The target is a bacterial secondary thiamine-phosphate synthase enzyme.

Target sequence: MVTFHSTRLERTTTANISCDDISADLQAFVDATGIRNGLLVAAGQHTTTALVVNEAEERLLGDIERHFLALTPPDRPYAHNDLHLRPGIPADEPRNAHAHLIALKLGNHLTLPVVDGRLGLGRYQAVLLVELDGPRQRQVLLQLCGDGSGVGG

Starting minibinder sequence: SDLDFDDEGMSEDELVEELGRRFFKAMKKKGLSARQLKRLFRARGYKSEALFRRALAQAFRLMIEENQ

Predicted starting complex, target first:
């Protein structure tokens, strides 16, 4: 029988831009449900975060940040940053149009297979939660559907 | 410390349960990642990857149950 399980992954980010490897959190969610074979959806709940699969290597993560900031510089004029023209925003609303555009390019949700109780990632693949406008409290909605309940959950 | 408790005499299953509760609280209250929890786990002197994975899975079971 196919069952559905969901939870919200909570994160406190501490830098303006960061990549957090959440692969272990996703695998722990799979382990908790006892699902052996199915599909896991991870959906970012914000417009200035992204979810991607790439290598979780420190120098590469720095290269990724520099690459997207070069393509979409924070100090360029963007209409979204005309804060005085936007009604009803908080007084401390950031000038973050670049973060929205980078998030748009990267994407904000993933679907991954679960096979034999394991998240279907290749040897060098990690699921990265990309923060583009931190520090902030962030949520990722996780939903897993599948079968093979072999452990409690 | 989030993992400051007396583990003397605990079975592995008891330890999984206690670490799982502690991980769950840290995740809910502080938003700690699995990586940060692993650093705390290792700083407390634990080295078993299997123990860590079991405790983290237990924390996620508590998160799922909380939303029921």
């Amino acid at each position: 029988m196919v069952t559905f399980h969901s939870t919200r992954l909570e994160r406190t980010t501490t830098a303006n831009i960061s990549c957090d490897d959440i692969s272990a959190d996703l695998q722990a969610f799979v382990d908790a449900t006892g699902i052996r074979n199915g599909l896991l959806v991870a959906a970012g709940q914000h417009t200035t975060t992204a979810l991607v699969v790439n290598e979780a290597e420190e120098r590469l993560l720095g290269d990724i940040e520099r690459h997207f900031l070069a393509l979409t510089p924070p100090d360029r004029p963007y209409a979204h940053n005309d804060l005085h023209l936007r009604p009803g925003i908080p007084a401390d609303e950031p000038r973050n149009a670049h973060a929205h555009l980078i998030a748009l390019k990267l994407g904000n949700h993933l679907t991954l297979p679960v096979v034999d109780g394991r998240l279907g990632l290749g040897r060098y693949q990690a699921v990265l939660l990309v923060e583009l406008d931190g520090p902030r409290q962030r949520q990722v909605l996780l939903q897993l559907c599948g079968d093979g309940s072999g452990v409690g959950g | 410390s989030d993992l400051d408790f007396d583990d003397e005499g605990m079975s592995e299953d008891e330890l999984v349960e206690e670490l799982g509760r502690r991980f769950f609280k840290a995740m809910k209250k502080k938003g700690l990642s699995a990586r940060q929890l692993k650093r705390l786990f290792r700083a407390r002197g634990y080295k078993s990857e299997a123990l860590f994975r079991r405790a983290l899975a237990q924390a996620f079971r508590l998160m799922i149950e909380e939303n029921q």

All structures and outcomes here, including the effect of each change on binding, were computed predictions rather than measurements.

The first trial, E17L+N67D, made the modelled interaction stronger. In the binder's third helix, N67 had only grazed T7 on a target strand, whereas D67 packed against T7 and hydrogen-bonded to it and to the backbone of target R8. Position 17, in the first helix, had no steady target contact before or after. The new bonds suggested that the aspartate, a good hydrogen-bond acceptor, was responsible, although neither change was tested alone. Both were kept, and this design became the reference, the best so far and the base for further changes.

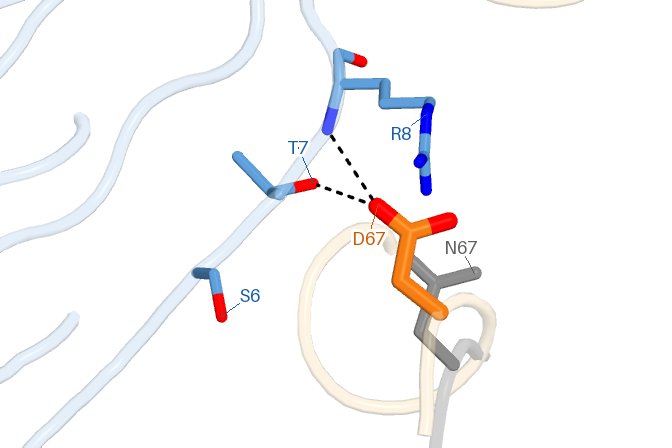
N67D beside target S6, T7 and R8, with the old side chain in gray, the new one in orange and target residues in blue. The close-ups each come from a single predicted structure, whose polar contacts are dashed; the discussion ignores those that don't recur across predictions.

F60L weakened the modelled interaction greatly. F60, in the third helix, had packed against L9 on a target strand and D25, A28 and F29 on a target helix. With leucine, the binder could not be placed with confidence. Leucine is hydrophobic too, but probably lacked the size and flat face needed to span this patch.

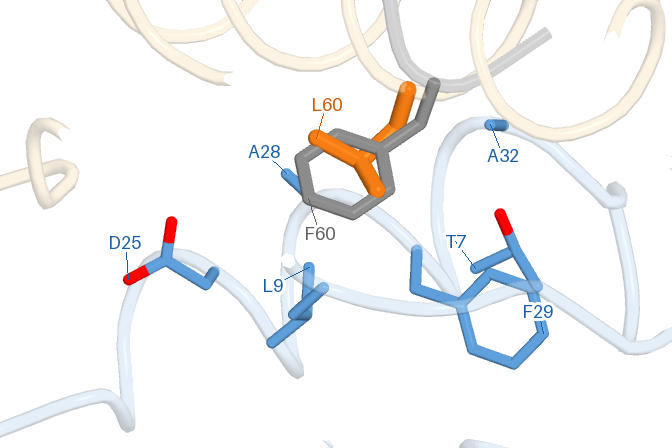
F60L among target T7, L9, D25, A28, F29 and A32.

With M63Y, the modelled interaction also became much weaker. The backbone of M63, in the third helix, had hydrogen-bonded to target T7, while Y63 only brushed T7 and R8. Binder D67 also lost its packing on T7 and its bond to the R8 backbone, suggesting that the rigid ring disturbed the fit of helix against strand.

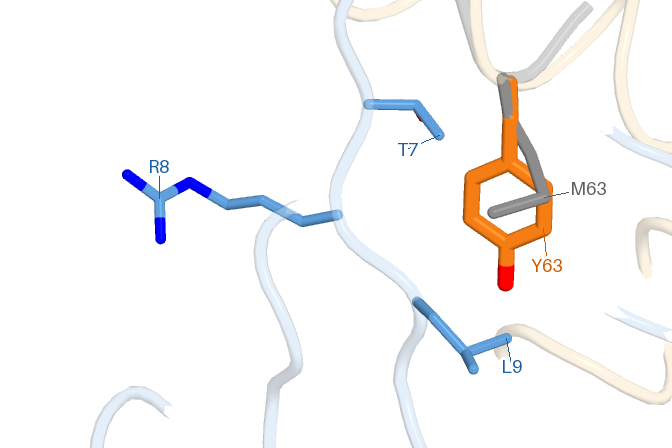
M63Y next to target T7, R8 and L9.

R61F gave a weaker modelled interaction. R61, also in the third helix, had rested on target A32, which the phenylalanine scarcely reached. A long, flexible side chain may have settled against this small residue more easily than a ring could.

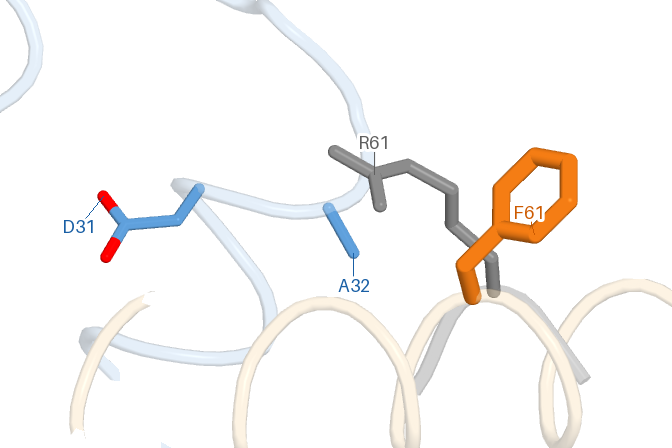
R61F near target D31 and A32.

L56H made the modelled interaction much stronger. L56, in the third helix, had packed only on target A28. H56 kept that contact, extended it to A24 and D25, and hydrogen-bonded to D25. Histidine offers a flat surface together with a hydrogen-bond donor, which probably suited this mix of alanines and an acid. In the binder's loop, G31 gained a backbone-to-backbone bond with target T12, while binder A34 lost its contacts with A24 and D25. The reference now included H56.

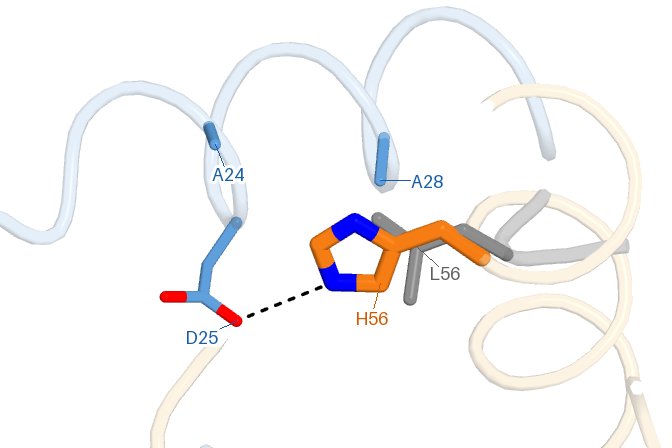
L56H against target A24, D25 and A28.

In the next trial, L32Y+D67L, the modelled interaction weakened sharply, and no reliable binding pose emerged. Binder L32, in the loop, had made only glancing contact with target R11, but D67 had bonded to T7 and the R8 backbone. A leucine side chain cannot form those bonds, which was a plausible cause, though the larger loop residue may also have interfered.

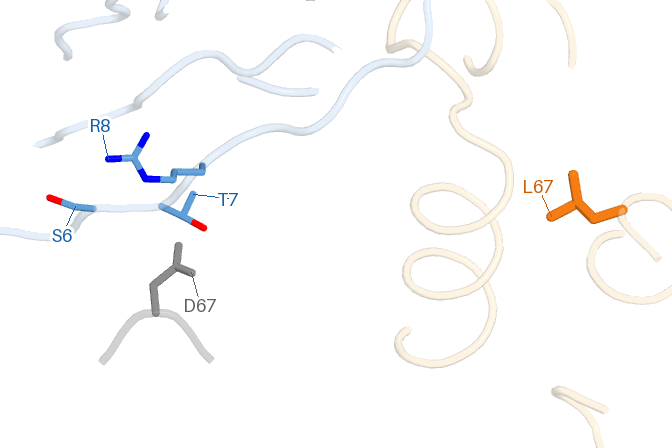
D67L near target S6, T7 and R8, with the variant laid onto the earlier design's pose.

K28R strengthened the modelled interaction. K28, in the binder's first helix, had just reached target E10. R28 instead hydrogen-bonded to T7 and the backbone of R8, the same target residues that D67 engaged. Both side chains are positive, so the gain probably came from arginine's longer reach and its broad head of hydrogen-bond donors. R28 was carried forward into the reference.

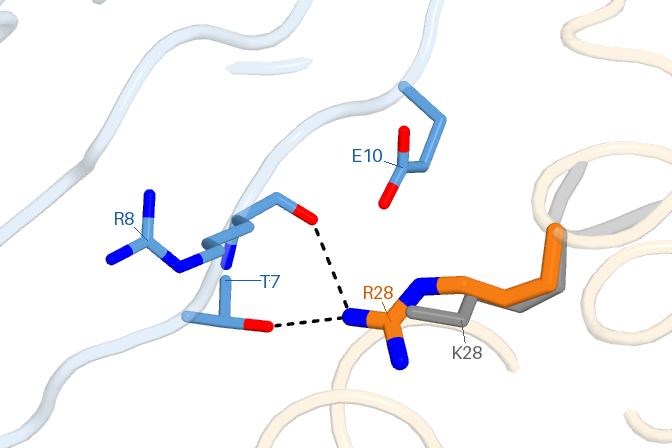
K28R with target T7, R8 and E10.

R28F+M63Y left the modelled interaction far weaker. F28 had no steady target contact in place of the arginine's bonds. M63, which in this reference packed on target T7 and L9 as well as bonding to T7, gave way to a tyrosine that bonded to E10 and the R8 backbone. Binder I64 and D67 lost their contacts with T7, and a new salt bridge from binder R53 to target D31 did not compensate. M63Y had already been harmful alone, so the share due to R28F was unclear.

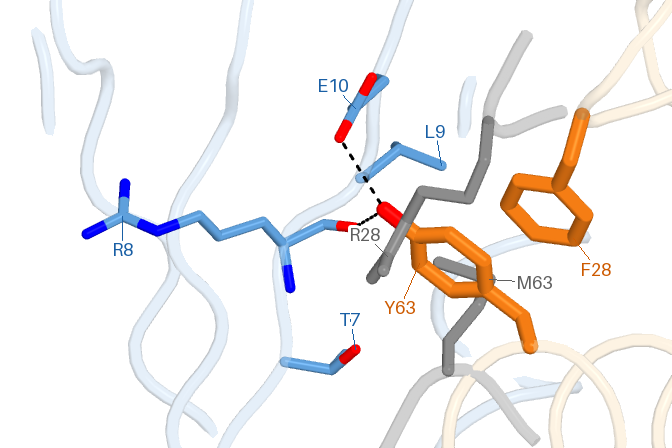
R28F+M63Y around target T7, R8, L9 and E10.

The modelled interaction was much weaker with M63V as well. Valine made only faint contact with target T7 and R8, and binder R28 lost its bonds to the strand. Since both a larger ring and a shorter, branched side chain did poorly here, methionine's slender, flexible shape seemed to matter more than hydrophobicity alone.

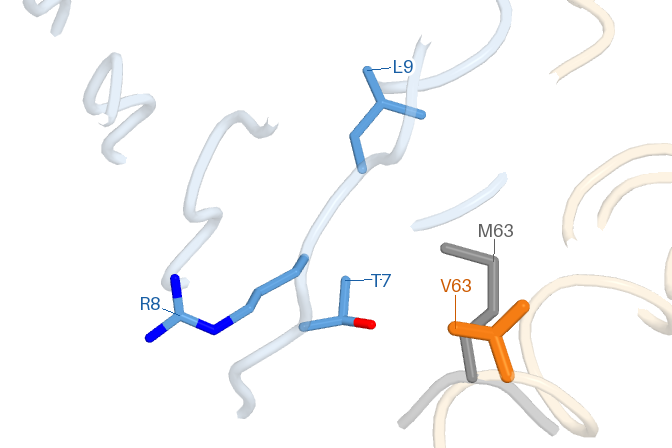
M63V beside target T7, R8 and L9.

S33D+F60L produced a large drop in the strength of the modelled interaction. In the loop, D33 kept the serine's packing on target R11 and added a salt bridge to it, but also came close to the like-charged target D20. L60 still packed on target A28 and F29 but lost the phenylalanine's contacts with T7, L9 and D25. This fitted the earlier F60L result and suggested that leucine could not cover helix and strand together. The effect of S33D itself could not be separated out.

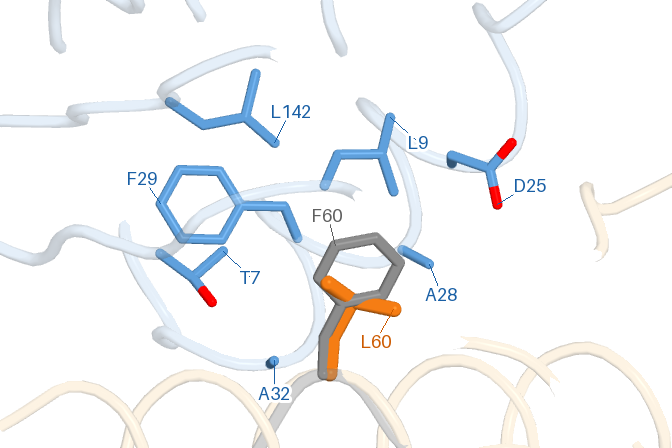
F60L surrounded by target T7, L9, D25, A28, F29, A32 and L142.

I64R greatly weakened the modelled interaction. I64, a helical turn beyond F60, had packed on target T7 and F29, and with arginine the binder's position became uncertain. A long, charged side chain was probably a poor match for the largely nonpolar surface that isoleucine had covered.

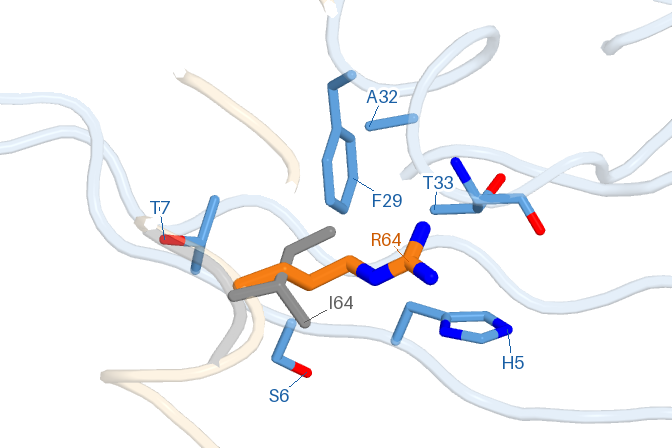
I64R near target T7, F29, A32 and T33, with the variant superimposed on the earlier design's pose.

After R28Q+R61M, the modelled interaction was weaker. Binder Q28 merely skimmed target R8 and E10, without the arginine's hydrogen bonds, and I64 lost its packing on T7. M61 packed on target A32 as R61 had. The contacts therefore pointed to position 28, although the two changes were not tried separately.

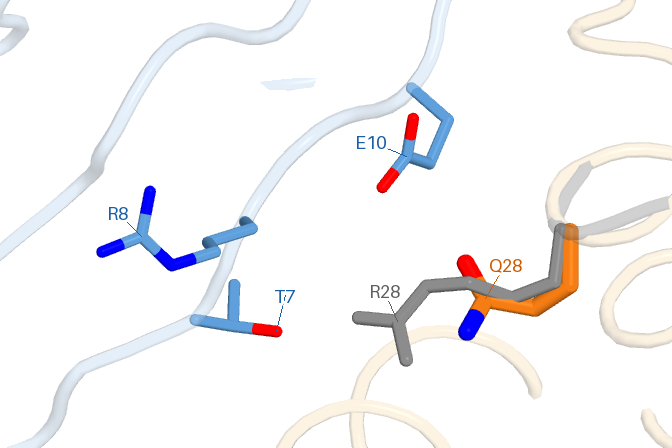
R28Q near target T7, R8 and E10.

K30Q+F60K made the modelled interaction far weaker and left no dependable pose. K30, in the first helix, had bonded to target T12 through its backbone, which glutamine could in principle also do. F60K replaced the ring covering target L9, A28 and F29 with a narrow, charged side chain. Given the sensitivity of position 60, this was the likelier cause, though K30Q could have contributed.

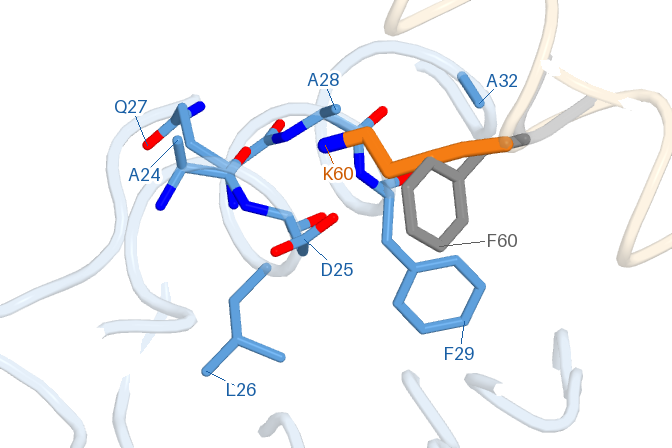
F60K beside target D25, A28, F29 and A32, with the variant laid onto the earlier design's pose.

S33G left the modelled interaction essentially unchanged. Binder S33 had packed on target R11, whereas glycine only grazed R11 and D25. Elsewhere, binder R28 gained a salt bridge with target E10 and A34 a backbone bond to D25, while H56 and M63 each lost some packing. These shifts may have offset one another, and the serine side chain appeared dispensable. The reference kept S33.

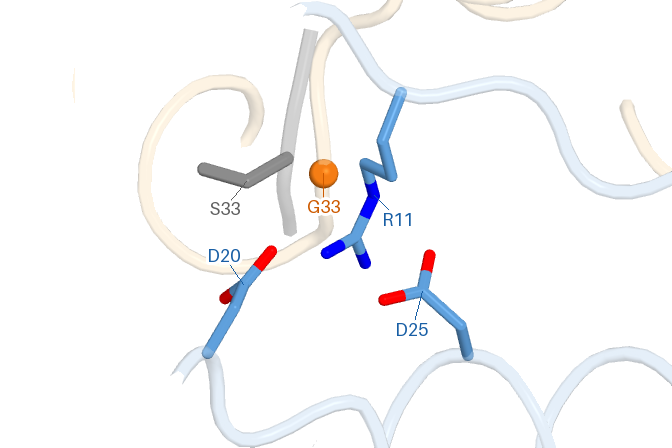
S33G near target R11, D20 and D25.

With G31E+S33H, both in the loop, the modelled interaction became much weaker. Binder E31 packed on target R11 and T12 and hydrogen-bonded to T12 and its backbone, replacing the glycine's backbone-to-backbone bond. H33 made only light contact with R11, D20 and D25. Binder K30 lost its bond to T12, R28 its bond to T7, and H56 its packing on A24. The larger side chains may have shifted the loop along the strand, but neither could be singled out.

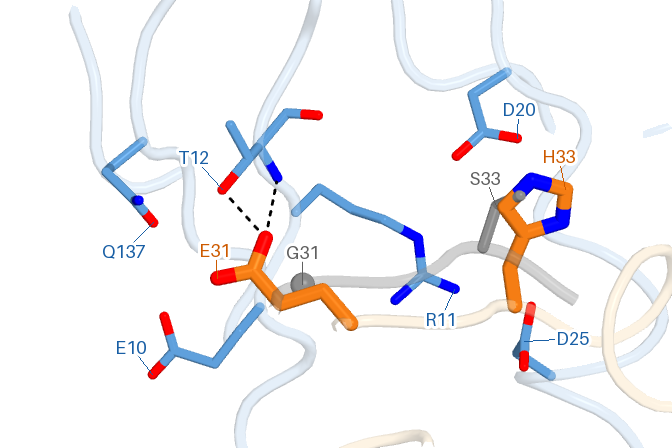
G31E+S33H around target E10, R11, T12, D20 and D25.

R28N weakened the modelled interaction. Asparagine only brushed target E10, the bonds to T7 and the R8 backbone disappeared, and binder I64 again lost its packing on T7. Although it can donate hydrogen bonds, asparagine was probably too short to reach the arginine's partners.

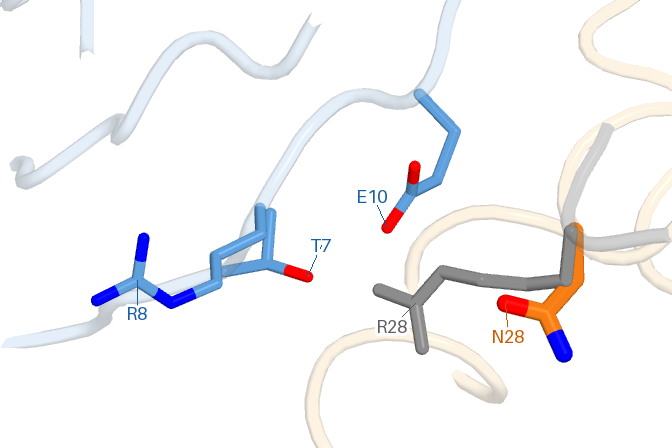
R28N with target T7, R8 and E10.

L32I+M63P caused a steep weakening of the modelled interaction, with no trustworthy placement of the binder. In this reference, the backbone of binder L32 had bonded to target R11, and M63 had engaged T7 and L9. Proline lacks both a backbone NH and methionine's reach, and it tends to distort helices, making it the more probable cause. The branched isoleucine might also have altered the loop.

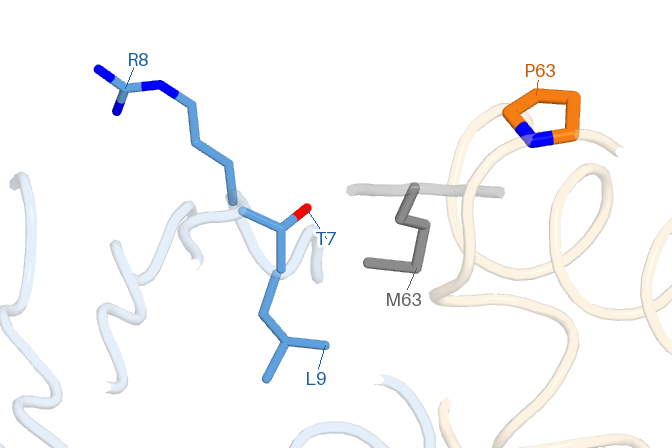
M63P near target T7, R8 and L9, with the variant superimposed on the earlier design's pose.

R28I made the modelled interaction much weaker. Like asparagine, isoleucine barely reached target E10, the arginine's bonds were lost, and binder I64 no longer packed on T7. The contacts did not explain why this drop was larger, though a nonpolar side chain may have been less suited to this polar stretch of strand.

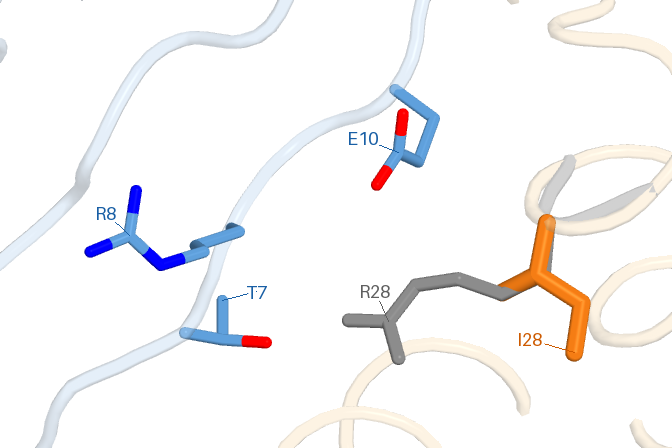
R28I beside target T7, R8 and E10.

The best design overall was the reference established by K28R, carrying E17L+K28R+L56H+N67D. Its modelled interaction was much stronger than that of the starting design, and its interface was predicted with confidence.

Final sequence: SDLDFDDEGMSEDELVLELGRRFFKAMRKKGLSARQLKRLFRARGYKSEALFRRAHAQAFRLMIEEDQ

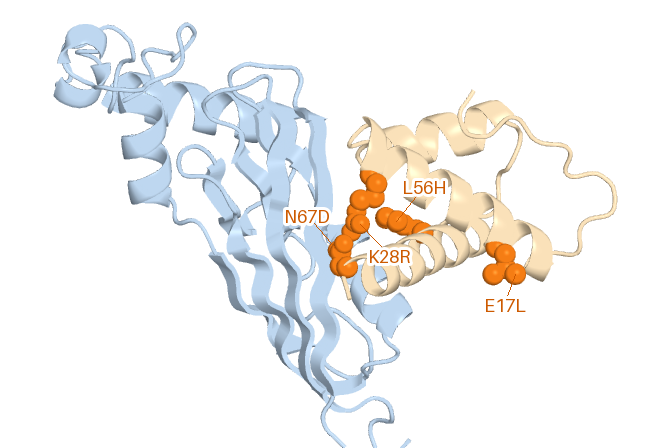
The whole final complex, with the target in pale blue, the binder in pale orange and the side chains that differ from the start as orange spheres.

Overall, the predictions favored a binder that covered the target's helix and neighboring strand together. The hydrophobic center called for a large aromatic at binder position 60, spanning target T7, L9, D25, A28 and F29, with a flexible methionine at 63 and a nonpolar isoleucine at 64. On the target helix, histidine at 56 combined packing with a hydrogen bond to D25, and arginine at 61 suited A32 better than phenylalanine did. Along the strand, target T7 and the R8 backbone favored polar partners: a long donor, arginine, at 28 and probably an acceptor, aspartate, at 67. Binder residues 30 to 32 held target R11 and T12 through backbone bonds, and either serine or glycine served at 33.

The predictions argued against a smaller side chain at 60, a ring or a short branched residue at 63, a charge at 64, and shorter side chains at 28. Less certainly, because they were only tried in pairs, they also disfavored lysine at 60, proline at 63, leucine at 67 and bulkier loop residues. New salt bridges or hydrogen bonds did not rescue designs that had given up the central packing or the existing bonds to the strand.